User: The target is a macro domain-containing protein from Thomasclavelia spiroformis: MNYQHLTEVKLKAKYIIHAVGPIYRDGKHGEREILEAAYRNSLLLAKQYKLRSIAFPLISSGIYGYPYNEALEVAKETINKFLIDNDIDVYLVLYR

The starting design is an 89-residue minibinder: MVDVIPLGDDDDDVVVVASDPWLLRRLLDDERGSRRIVLRLRYEDGRLKAYAPPSTATAEEVREVLDALGYSVSDVEYDGDTIVLYADV

Structure prediction before any mutation:
């Protein structure tokens, strides 16, 4: 079986990290912590693999139901905290 | 759960995080007329910076997202065609 192939033309991805974010209910079922862990664990894997860059969608936004502004806040806080101590390019890919 | 799946040996080492198939498809298909905003985030010179290519969305759309993220649009610099913005901390 062949590996799963991303289109290399647009983002030129070398790896996929499959990160599972929460399905949002009411915010009282640990959703924020699960979402933070999805970002942080992905960033730690990129560091472990000595990767120079990583690209994130807005995890759990859309059909998973996480409110857009809250998901954006989690992404920015988690990514910014990581960037203070780690030299990596983080791409945040957003859609309007 | 986080899995790393190698896709090739391209010199680029951008890693794409996919939380579900819909987000993965959207990351790959930037020609569907969506107004995609791609921010490159870095910590440099004691400051958090965002690099925003000017061609991915309207300037207003970029400003709205940057304001929500806490990056200052009032202190704009250019690096070629890329806008450099700084986070207020």
């Amino acid at each position: 079986m062949n590996y799963q192939h991303l289109t290399e033309v647009k983002l030129k991805a070398k790896y996929i990290i499959h990160a599972v974010g929460p399905i949002y209910r009411d915010g009282k079922h640990g959703e924020r912590e699960i979402l933070e862990a999805a970002y942080r664990n992905s960033l730690l894997l990129a560091k472990q693999y000595k990767l120079r860059s990583i690209a994130f969608p807005l995890i759990s936004s859309g059909i998973y139901g996480y409110p857009y502004n809250e998901a954006l806040e989690v992404a920015k806080e988690t990514i910014n905290k990581f960037l203070i101590d780690n030299d990596i390019d983080v791409y945040l890919v957003l859609y309007r | 759960m986080v899995d790393v799946i190698p896709l090739g040996d391209d010199d680029d080492d951008v890693v794409v995080v996919a939380s579900d198939p819909w987000l993965l498809r959207r990351l790959l298909d930037d020609e569907r007329g969506s107004r995609r905003i791609v921010l490159r985030l870095r910590y440099e010179d004691g400051r958090l910076k965002a690099y925003a290519p000017p061609s991915t969305a309207t300037a207003e759309e970029v400003r709205e997202v940057l304001d929500a993220l806490g990056y200052s649009v009032s202190d704009v610099e250019y690096d070629g065609d890329t806008i450099v913005l700084y986070a207020d901390v």

Where does it sit?

Expert: Its first two strands pair with the target's backbone along Lys14 to Ala19, the second also with Ser53 and Ala55. Its third strand follows target Val90 to Leu94. The structures, and every change in binding, come from a computer model's assessment of the interface rather than from measurement.

User: Is the candidate with binder swaps V4I, V14M and L41F a gain or a loss?

Expert: A predicted gain, so it becomes the incumbent, the design that further swaps build on. Ile4 adds target Ile17, and Phe41 adds target Leu92. Val14 offers only backbone bonds, while Met14 also reaches target Leu11, Lys12, Ser53 and Tyr91. Larger nonpolar side chains plausibly fill space along the strands, though none earns the credit alone.

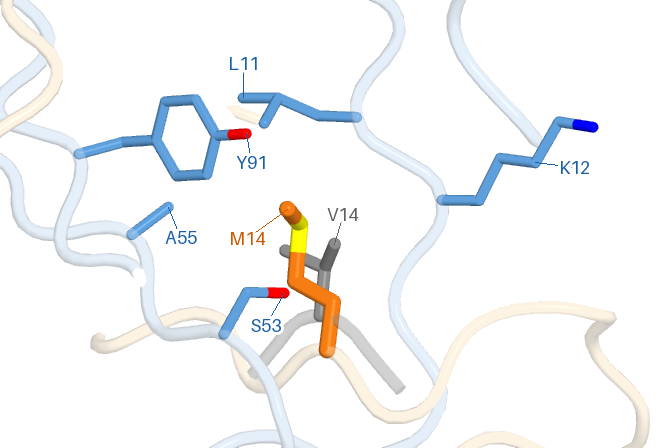
V14M, old side chain gray and new orange, with target Leu11, Lys12, Ser53 and Tyr91 in blue. Each close-up shows one of several predicted models, with close polar atoms joined by dashes; a bond that most other predictions lack is treated as absent in the text.

User: How does binding shift, if at all, with L27M, V38I and S55R?

Expert: Downward, by prediction, so the incumbent stays. Met27, in the first helix, adds target Ala55 and Phe56, but Ile38 loses target Val9. Binder position 55 has no lasting contact either way, and the cause is unclear.

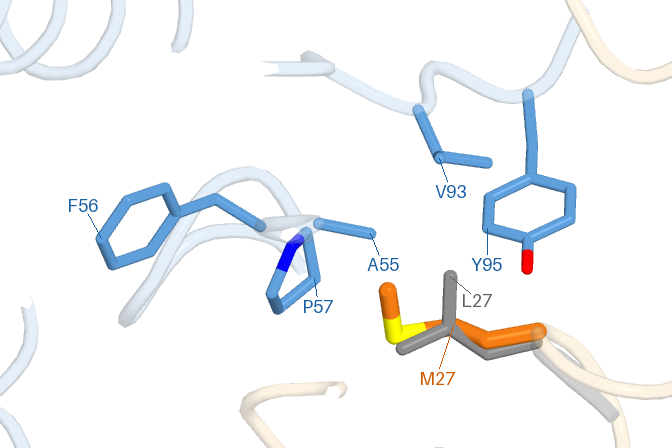
L27M beside target Ala55, Phe56 and Pro57.

User: Is binding lower or higher after L27I, I37V and L48E?

Expert: Far lower in the model, which cannot place this candidate reliably. The incumbent's Leu27 rests against target Pro57 and Val93, Ile37 against target Arg96, and Leu48 against target Asn80. Reshaping or charging these side chains may spoil the fit.

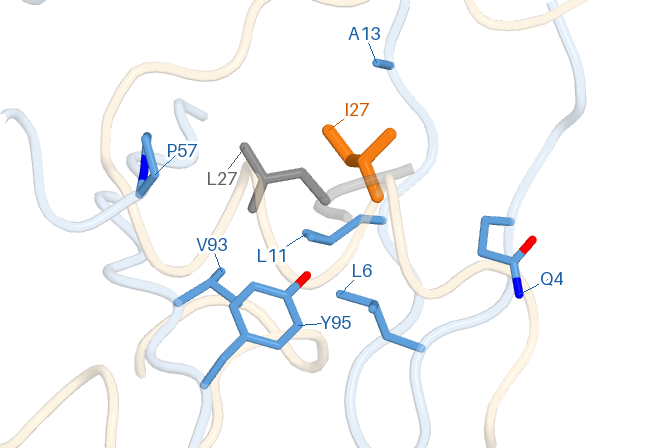
L27I laid onto the incumbent's pose, with target Pro57, Val93 and Tyr95.

User: Should the combination I4Y, R42I and S55H be avoided?

Expert: Yes, predicted binding drops sharply, with no dependable placement to inspect. Tyrosine may be too large for binder Ile4's niche between target Tyr15 and Leu45, and isoleucine cannot keep Arg42's salt bridge to target Asp89.

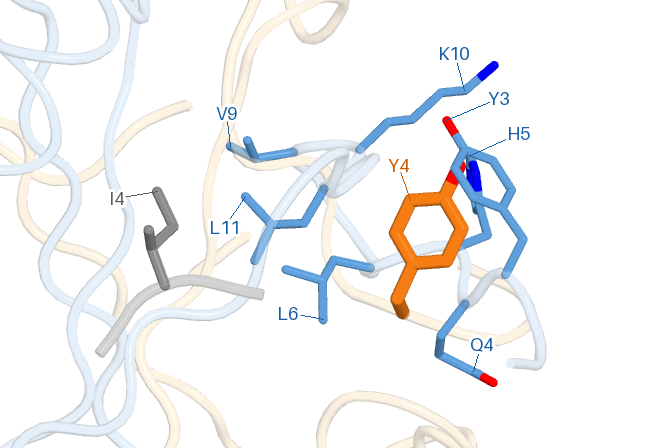
I4Y laid onto the incumbent's pose, with target Tyr3, Leu6 and Val9.

User: Verdict on D13L, S55Y and Y71E?

Expert: Very detrimental, as computed, and the binder's position becomes uncertain. Leucine cannot reproduce Asp13's salt bridge to target Lys14, and glutamate lacks the ring Tyr71 lays against target Lys76. Either loss could matter.

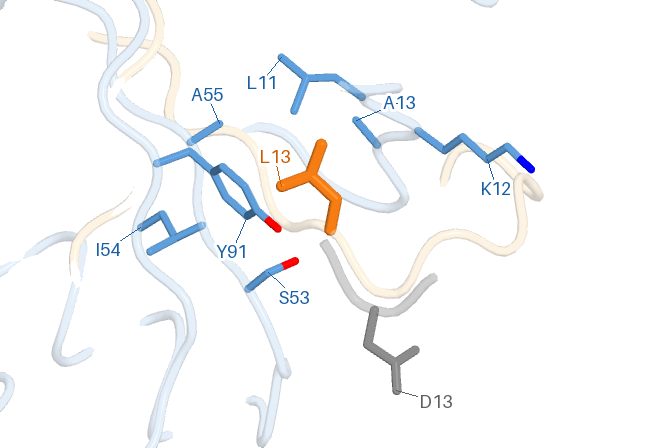
D13L laid onto the incumbent's pose, with target Lys12, Ala13 and Ser53.

User: Do R42K, Y43F and T56I make a gain or a loss?

Expert: A predicted loss, which the contacts don't explain. On the third strand, Lys42 keeps the salt bridge to target Asp89 and adds Asp87, though it loses arginine's packing. Phe43 retains target Leu83 and Ile84, and Ile56 only grazes target Thr7.

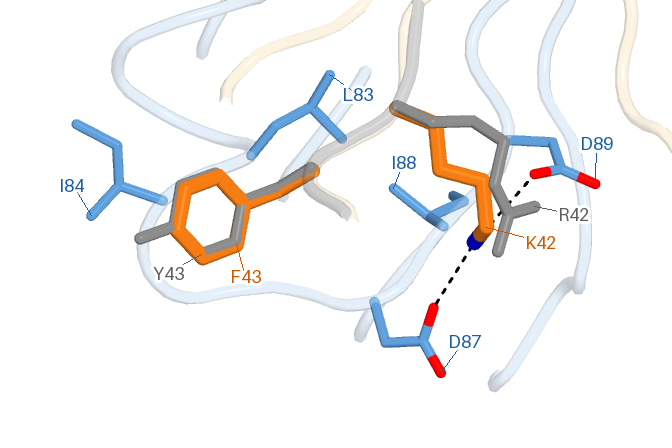
R42K and Y43F near target Leu83, Ile84, Asp87 and Asp89.

User: Does binding shift with I4V, L7A and R40K?

Expert: It shifts downward in the model. Val4 gives up target Ile17, and Ala7 keeps its backbone bond but no longer leans on target Ala13 and Lys14. Lys40 preserves the salt bridge to target Asp89, so reduced nonpolar coverage is a plausible cause.

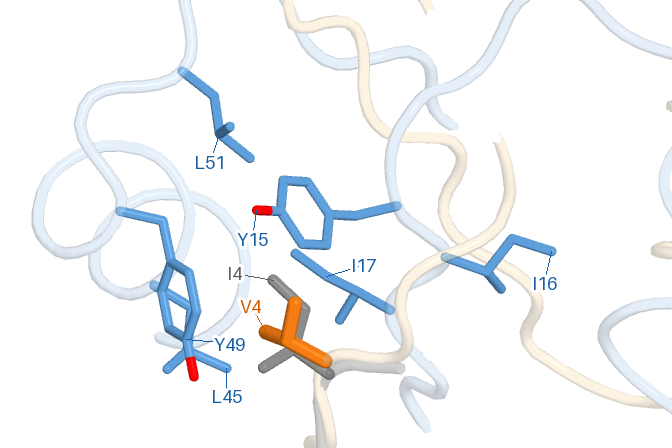
I4V among target Tyr15, Ile17, Leu45 and Tyr49.

User: Lower or higher after D10E, R35N and V38E?

Expert: Predicted binding is much lower. Val38 covers target Val9, Tyr91 and Val93, while Glu38 keeps only the last, and a charge probably suits that greasy surface poorly. In the binder's loops, Glu10 loses target Lys12 and Asn35 retains the backbone bond to target Arg96.

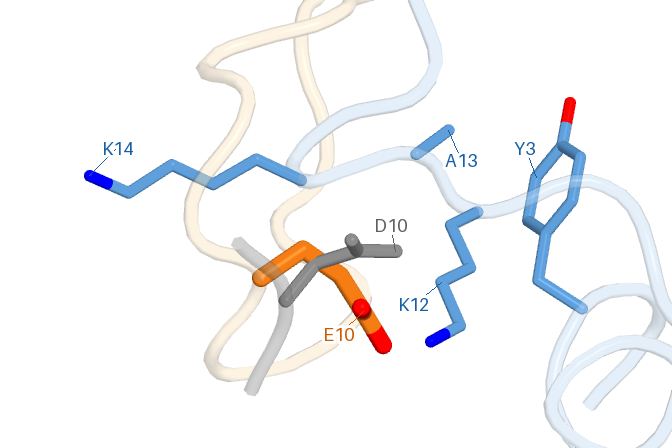
D10E near target Lys12, Ala13 and Lys14.

User: Should V2P, D11G and R40L be avoided?

Expert: No, together they boost predicted binding and make the new incumbent. Leu40 trades a salt bridge to target Asp89 for close contact with that residue and Leu6, keeping Tyr91, so the charge seems dispensable. Pro2 retains target Asn41 and Leu45 but loses Ile17. Gly11 may loosen its loop, where binder Asp12 gains a backbone bond to target Lys14.

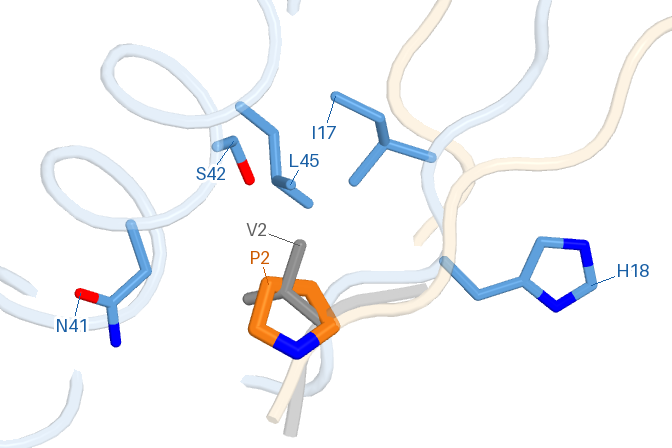
V2P beside target Ile17, Asn41 and Leu45.

User: Verdict on D3T, I5T and L7Y?

Expert: Beneficial by prediction, and all three carry forward. On the first strand, Thr3 keeps its backbone bond to target His18, while Thr5 turns a nonpolar contact with that histidine into a hydrogen bond. A hydroxyl may suit this polar neighbor better. Tyr7, like leucine, covers target Ala13, Tyr15 and Ile16.

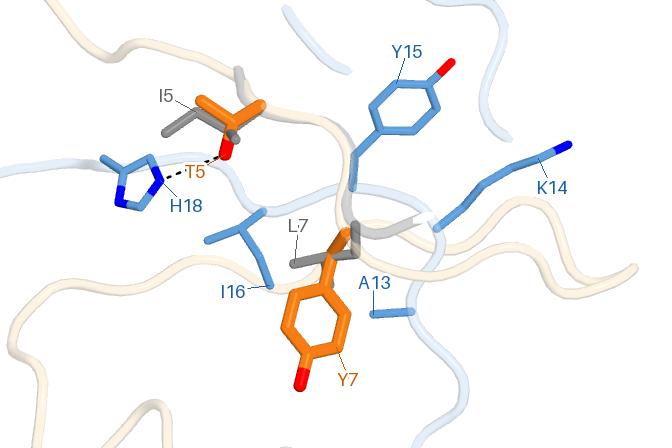
L7Y and I5T along target Ala13, Tyr15, Ile16 and His18.

User: Gain or loss with S19M, L27F and V65S?

Expert: A large predicted loss. Met19 adds target Ser60 and Tyr64. Phe27 adds target Ala55 and Phe56 but lets go of Tyr95. In the second helix, polar Ser65 leaves target Leu94 for Arg96. The new contacts apparently don't repay the lost ones.

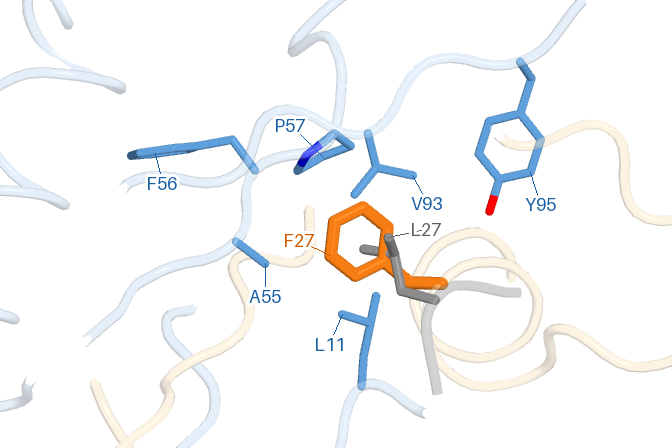
L27F among target Ala55, Phe56, Pro57 and Tyr95.

User: How does binding respond to P2V, E31K and L39Y?

Expert: It shifts steeply downward in the model. Val2 keeps proline's partners, Lys31 loses target Val9, and Tyr39 adds target Leu94. The charge reversal or the added bulk on the third strand could be responsible, but the contacts don't settle it.

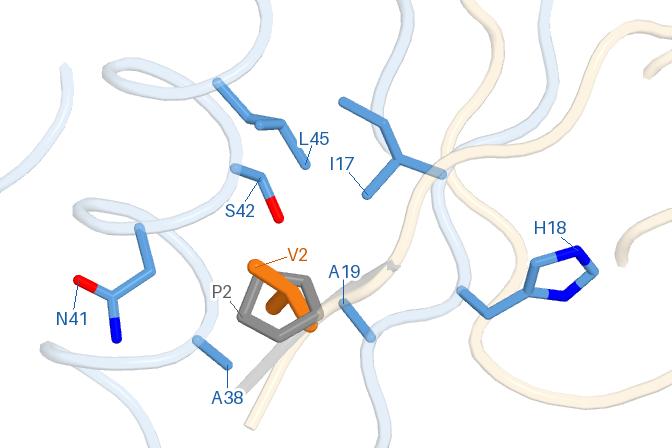
P2V beside target Ala19, Asn41 and Leu45.

User: Is binding lower or higher with D10G, R26I and P54E?

Expert: Lower, as computed. Ile26 stays against target Tyr95 but lacks the hydrogen bond seen with arginine, which may help seat the first helix. Gly10 just brushes target Lys14, and Glu54 loses proline's faint contact with target Thr7.

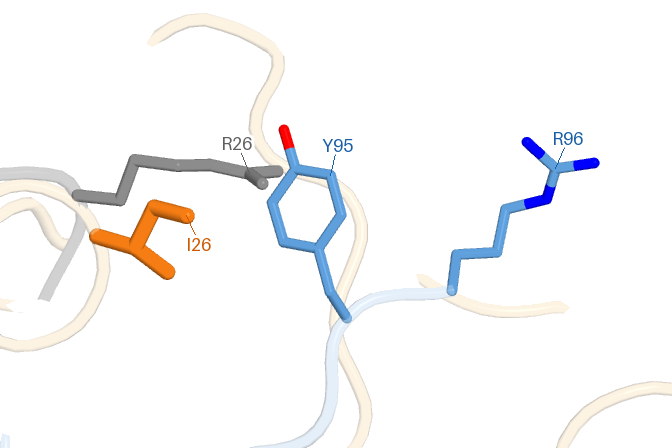
R26I beside target Tyr95 and Arg96.

User: Should I4P, S19Q and P53F be avoided?

Expert: As a set, yes: expected binding falls heavily. Pro4 keeps isoleucine's partners, but binder Pro2 detaches from target Ala19, Asn41 and Leu45, suggesting that proline within the strand distorts it. Gln19 trades target Ile59 for Ser60 and Tyr64, and Phe53 loses target Leu6 and Thr7.

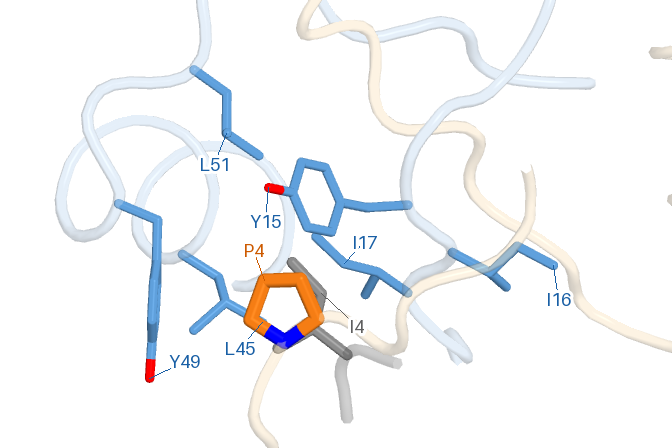
I4P among target Tyr15, Ile17, Leu45 and Tyr49.

User: Verdict on P2H, T5V and R42Y?

Expert: Strongly detrimental in the prediction. His2 gains hydrogen bonds to target Ala38 and Ser42 but leaves Leu45. Val5 lacks the hydroxyl for target His18, and Tyr42 forfeits the salt bridge to target Asp89. The older interactions may be worth more.

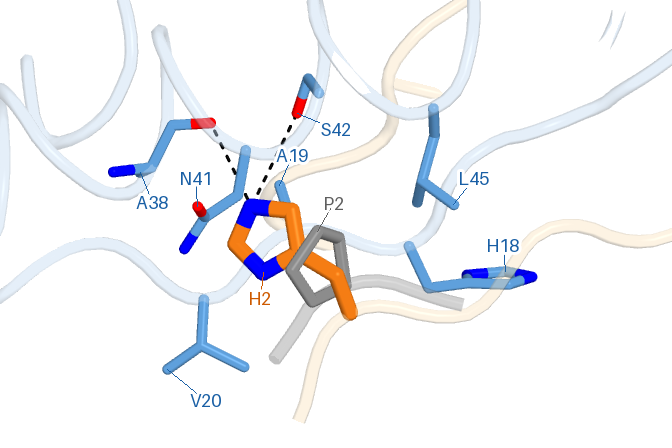
P2H near target Ala38, Asn41, Ser42 and Leu45.

User: Are G8D, L27M and V38I a gain or a loss?

Expert: A predicted gain, giving a new incumbent. Flexible Met27 exchanges target Leu11 for Ala55 and Phe56 while holding Tyr95, which phenylalanine does not. Ile38 keeps valine's partners. Asp8 loses a backbone bond to target Ala13, as binder Asp12 gains bonds to target Lys12 and Lys14. L27M and V38I also appear in the losing candidate with S55R, so the accompanying swap or the changed background seems to matter.

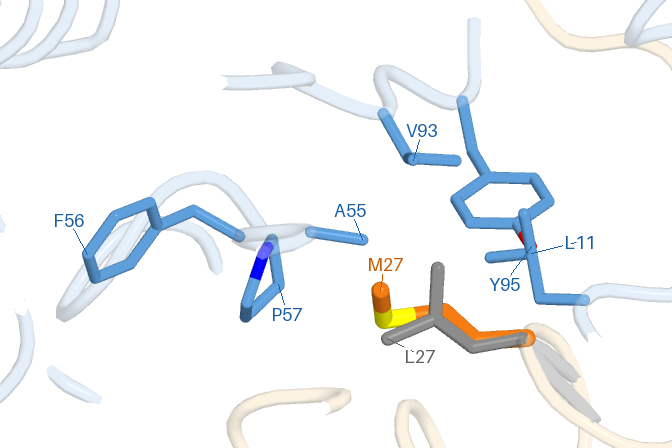
L27M among target Ala55, Phe56, Val93 and Tyr95.

User: Which way, if any, does binding shift with L40R, T58S and V65A?

Expert: Far downward, by prediction. Arg40 restores the salt bridge to target Asp89 but loses Tyr3, and Ala65 scarcely reaches target Leu94, valine's partner. Binder position 58 stays off the interface. Lost nonpolar contact is the likely cost.

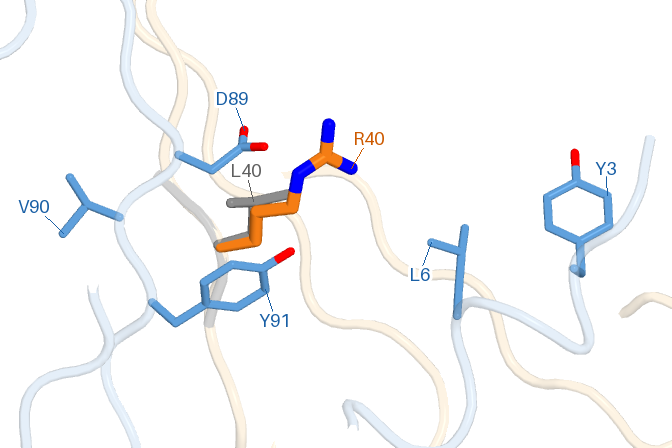
L40R near target Tyr3, Asp89 and Tyr91.

User: Lower or higher after V15A, R35E and P54R?

Expert: Lower in the model. Ala15 keeps the second strand's backbone bonds but loses target Ile16, Leu51 and Ile54, probably leaving a hollow. Glu35 gains a backbone bond to target Arg96, while Arg54 loses one to target Thr7.

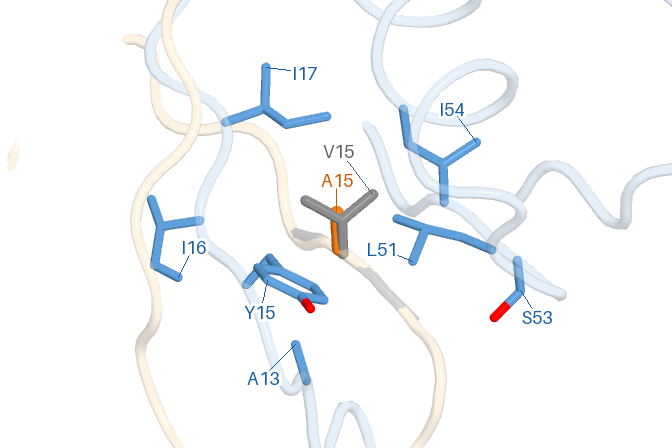
V15A among target Tyr15, Ile17, Leu51 and Ile54.

User: Should M1T, R36A and F41M be avoided?

Expert: Together, yes: predicted binding drops. Ala36 loses arginine's hydrogen bond to the backbone of target Val9. Met41 keeps target Ile79 and Leu92 and adds Lys76, though it may fit less snugly than a ring. Binder position 1 contributes little contact either way.

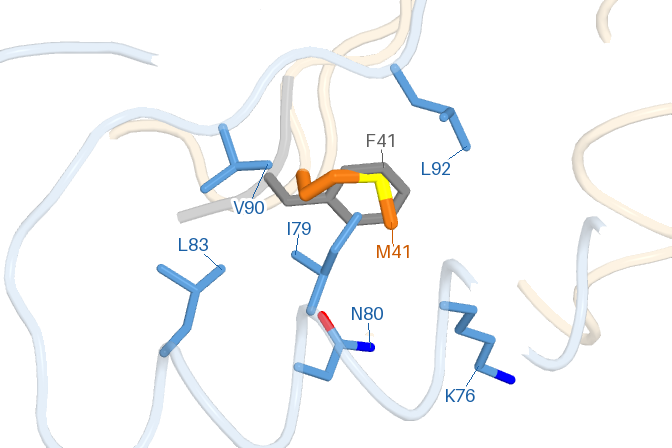
F41M beside target Lys76, Ile79 and Leu92.

User: Which design is best overall?

Expert: The incumbent carrying V2P, D3T, V4I, I5T, L7Y, G8D, D11G, V14M, L27M, V38I, R40L and L41F. It has a confidently modelled interface and is predicted to bind far better than the start.

Its sequence: MPTITPYDDDGDDMVVVASDPWLLRRMLDDERGSRRIILLFRYEDGRLKAYAPPSTATAEEVREVLDALGYSVSDVEYDGDTIVLYADV

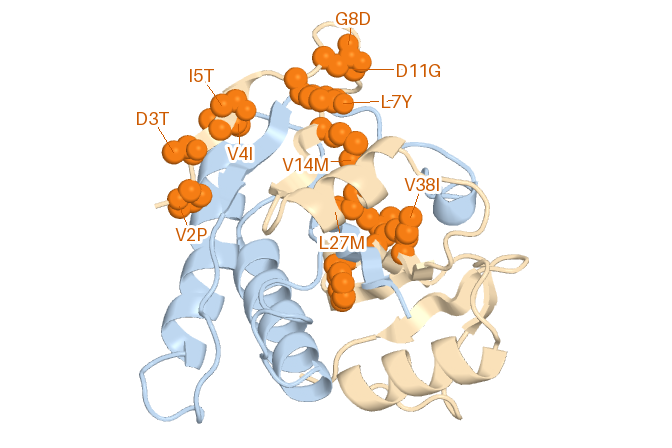
The whole complex, target pale blue and binder pale orange, with side chains that differ from the start as orange spheres.

User: What does this target want from a binder?

Expert: The predictions favor strands that pair with its backbone and cover the adjoining nonpolar surfaces. Because swaps come in groups, each position's preference is an inference.

On the first two strands, that means Ile4 against target Ile17 and Leu45, a long Met14 reaching target Leu11, and Val15 against target Leu51 and Ile54. On the third, it means nonpolar residues at binder positions 38 and 40 over target Tyr91, and Phe41 against target Ile79 and Leu92. The helices contribute Met27 near target Pro57 and Tyr95, depending on context, and Val65 on target Leu94.

The favored polar residues have specific partners: Thr5 with target His18, Arg36 with the backbone of target Val9, and Arg42 with target Asp89.

The predictions argue against shrinking binder positions 7, 15 or 65, placing charge at 38 or 40, and putting proline or tyrosine at 4. They also discourage chasing extra contacts at the expense of these existing ones.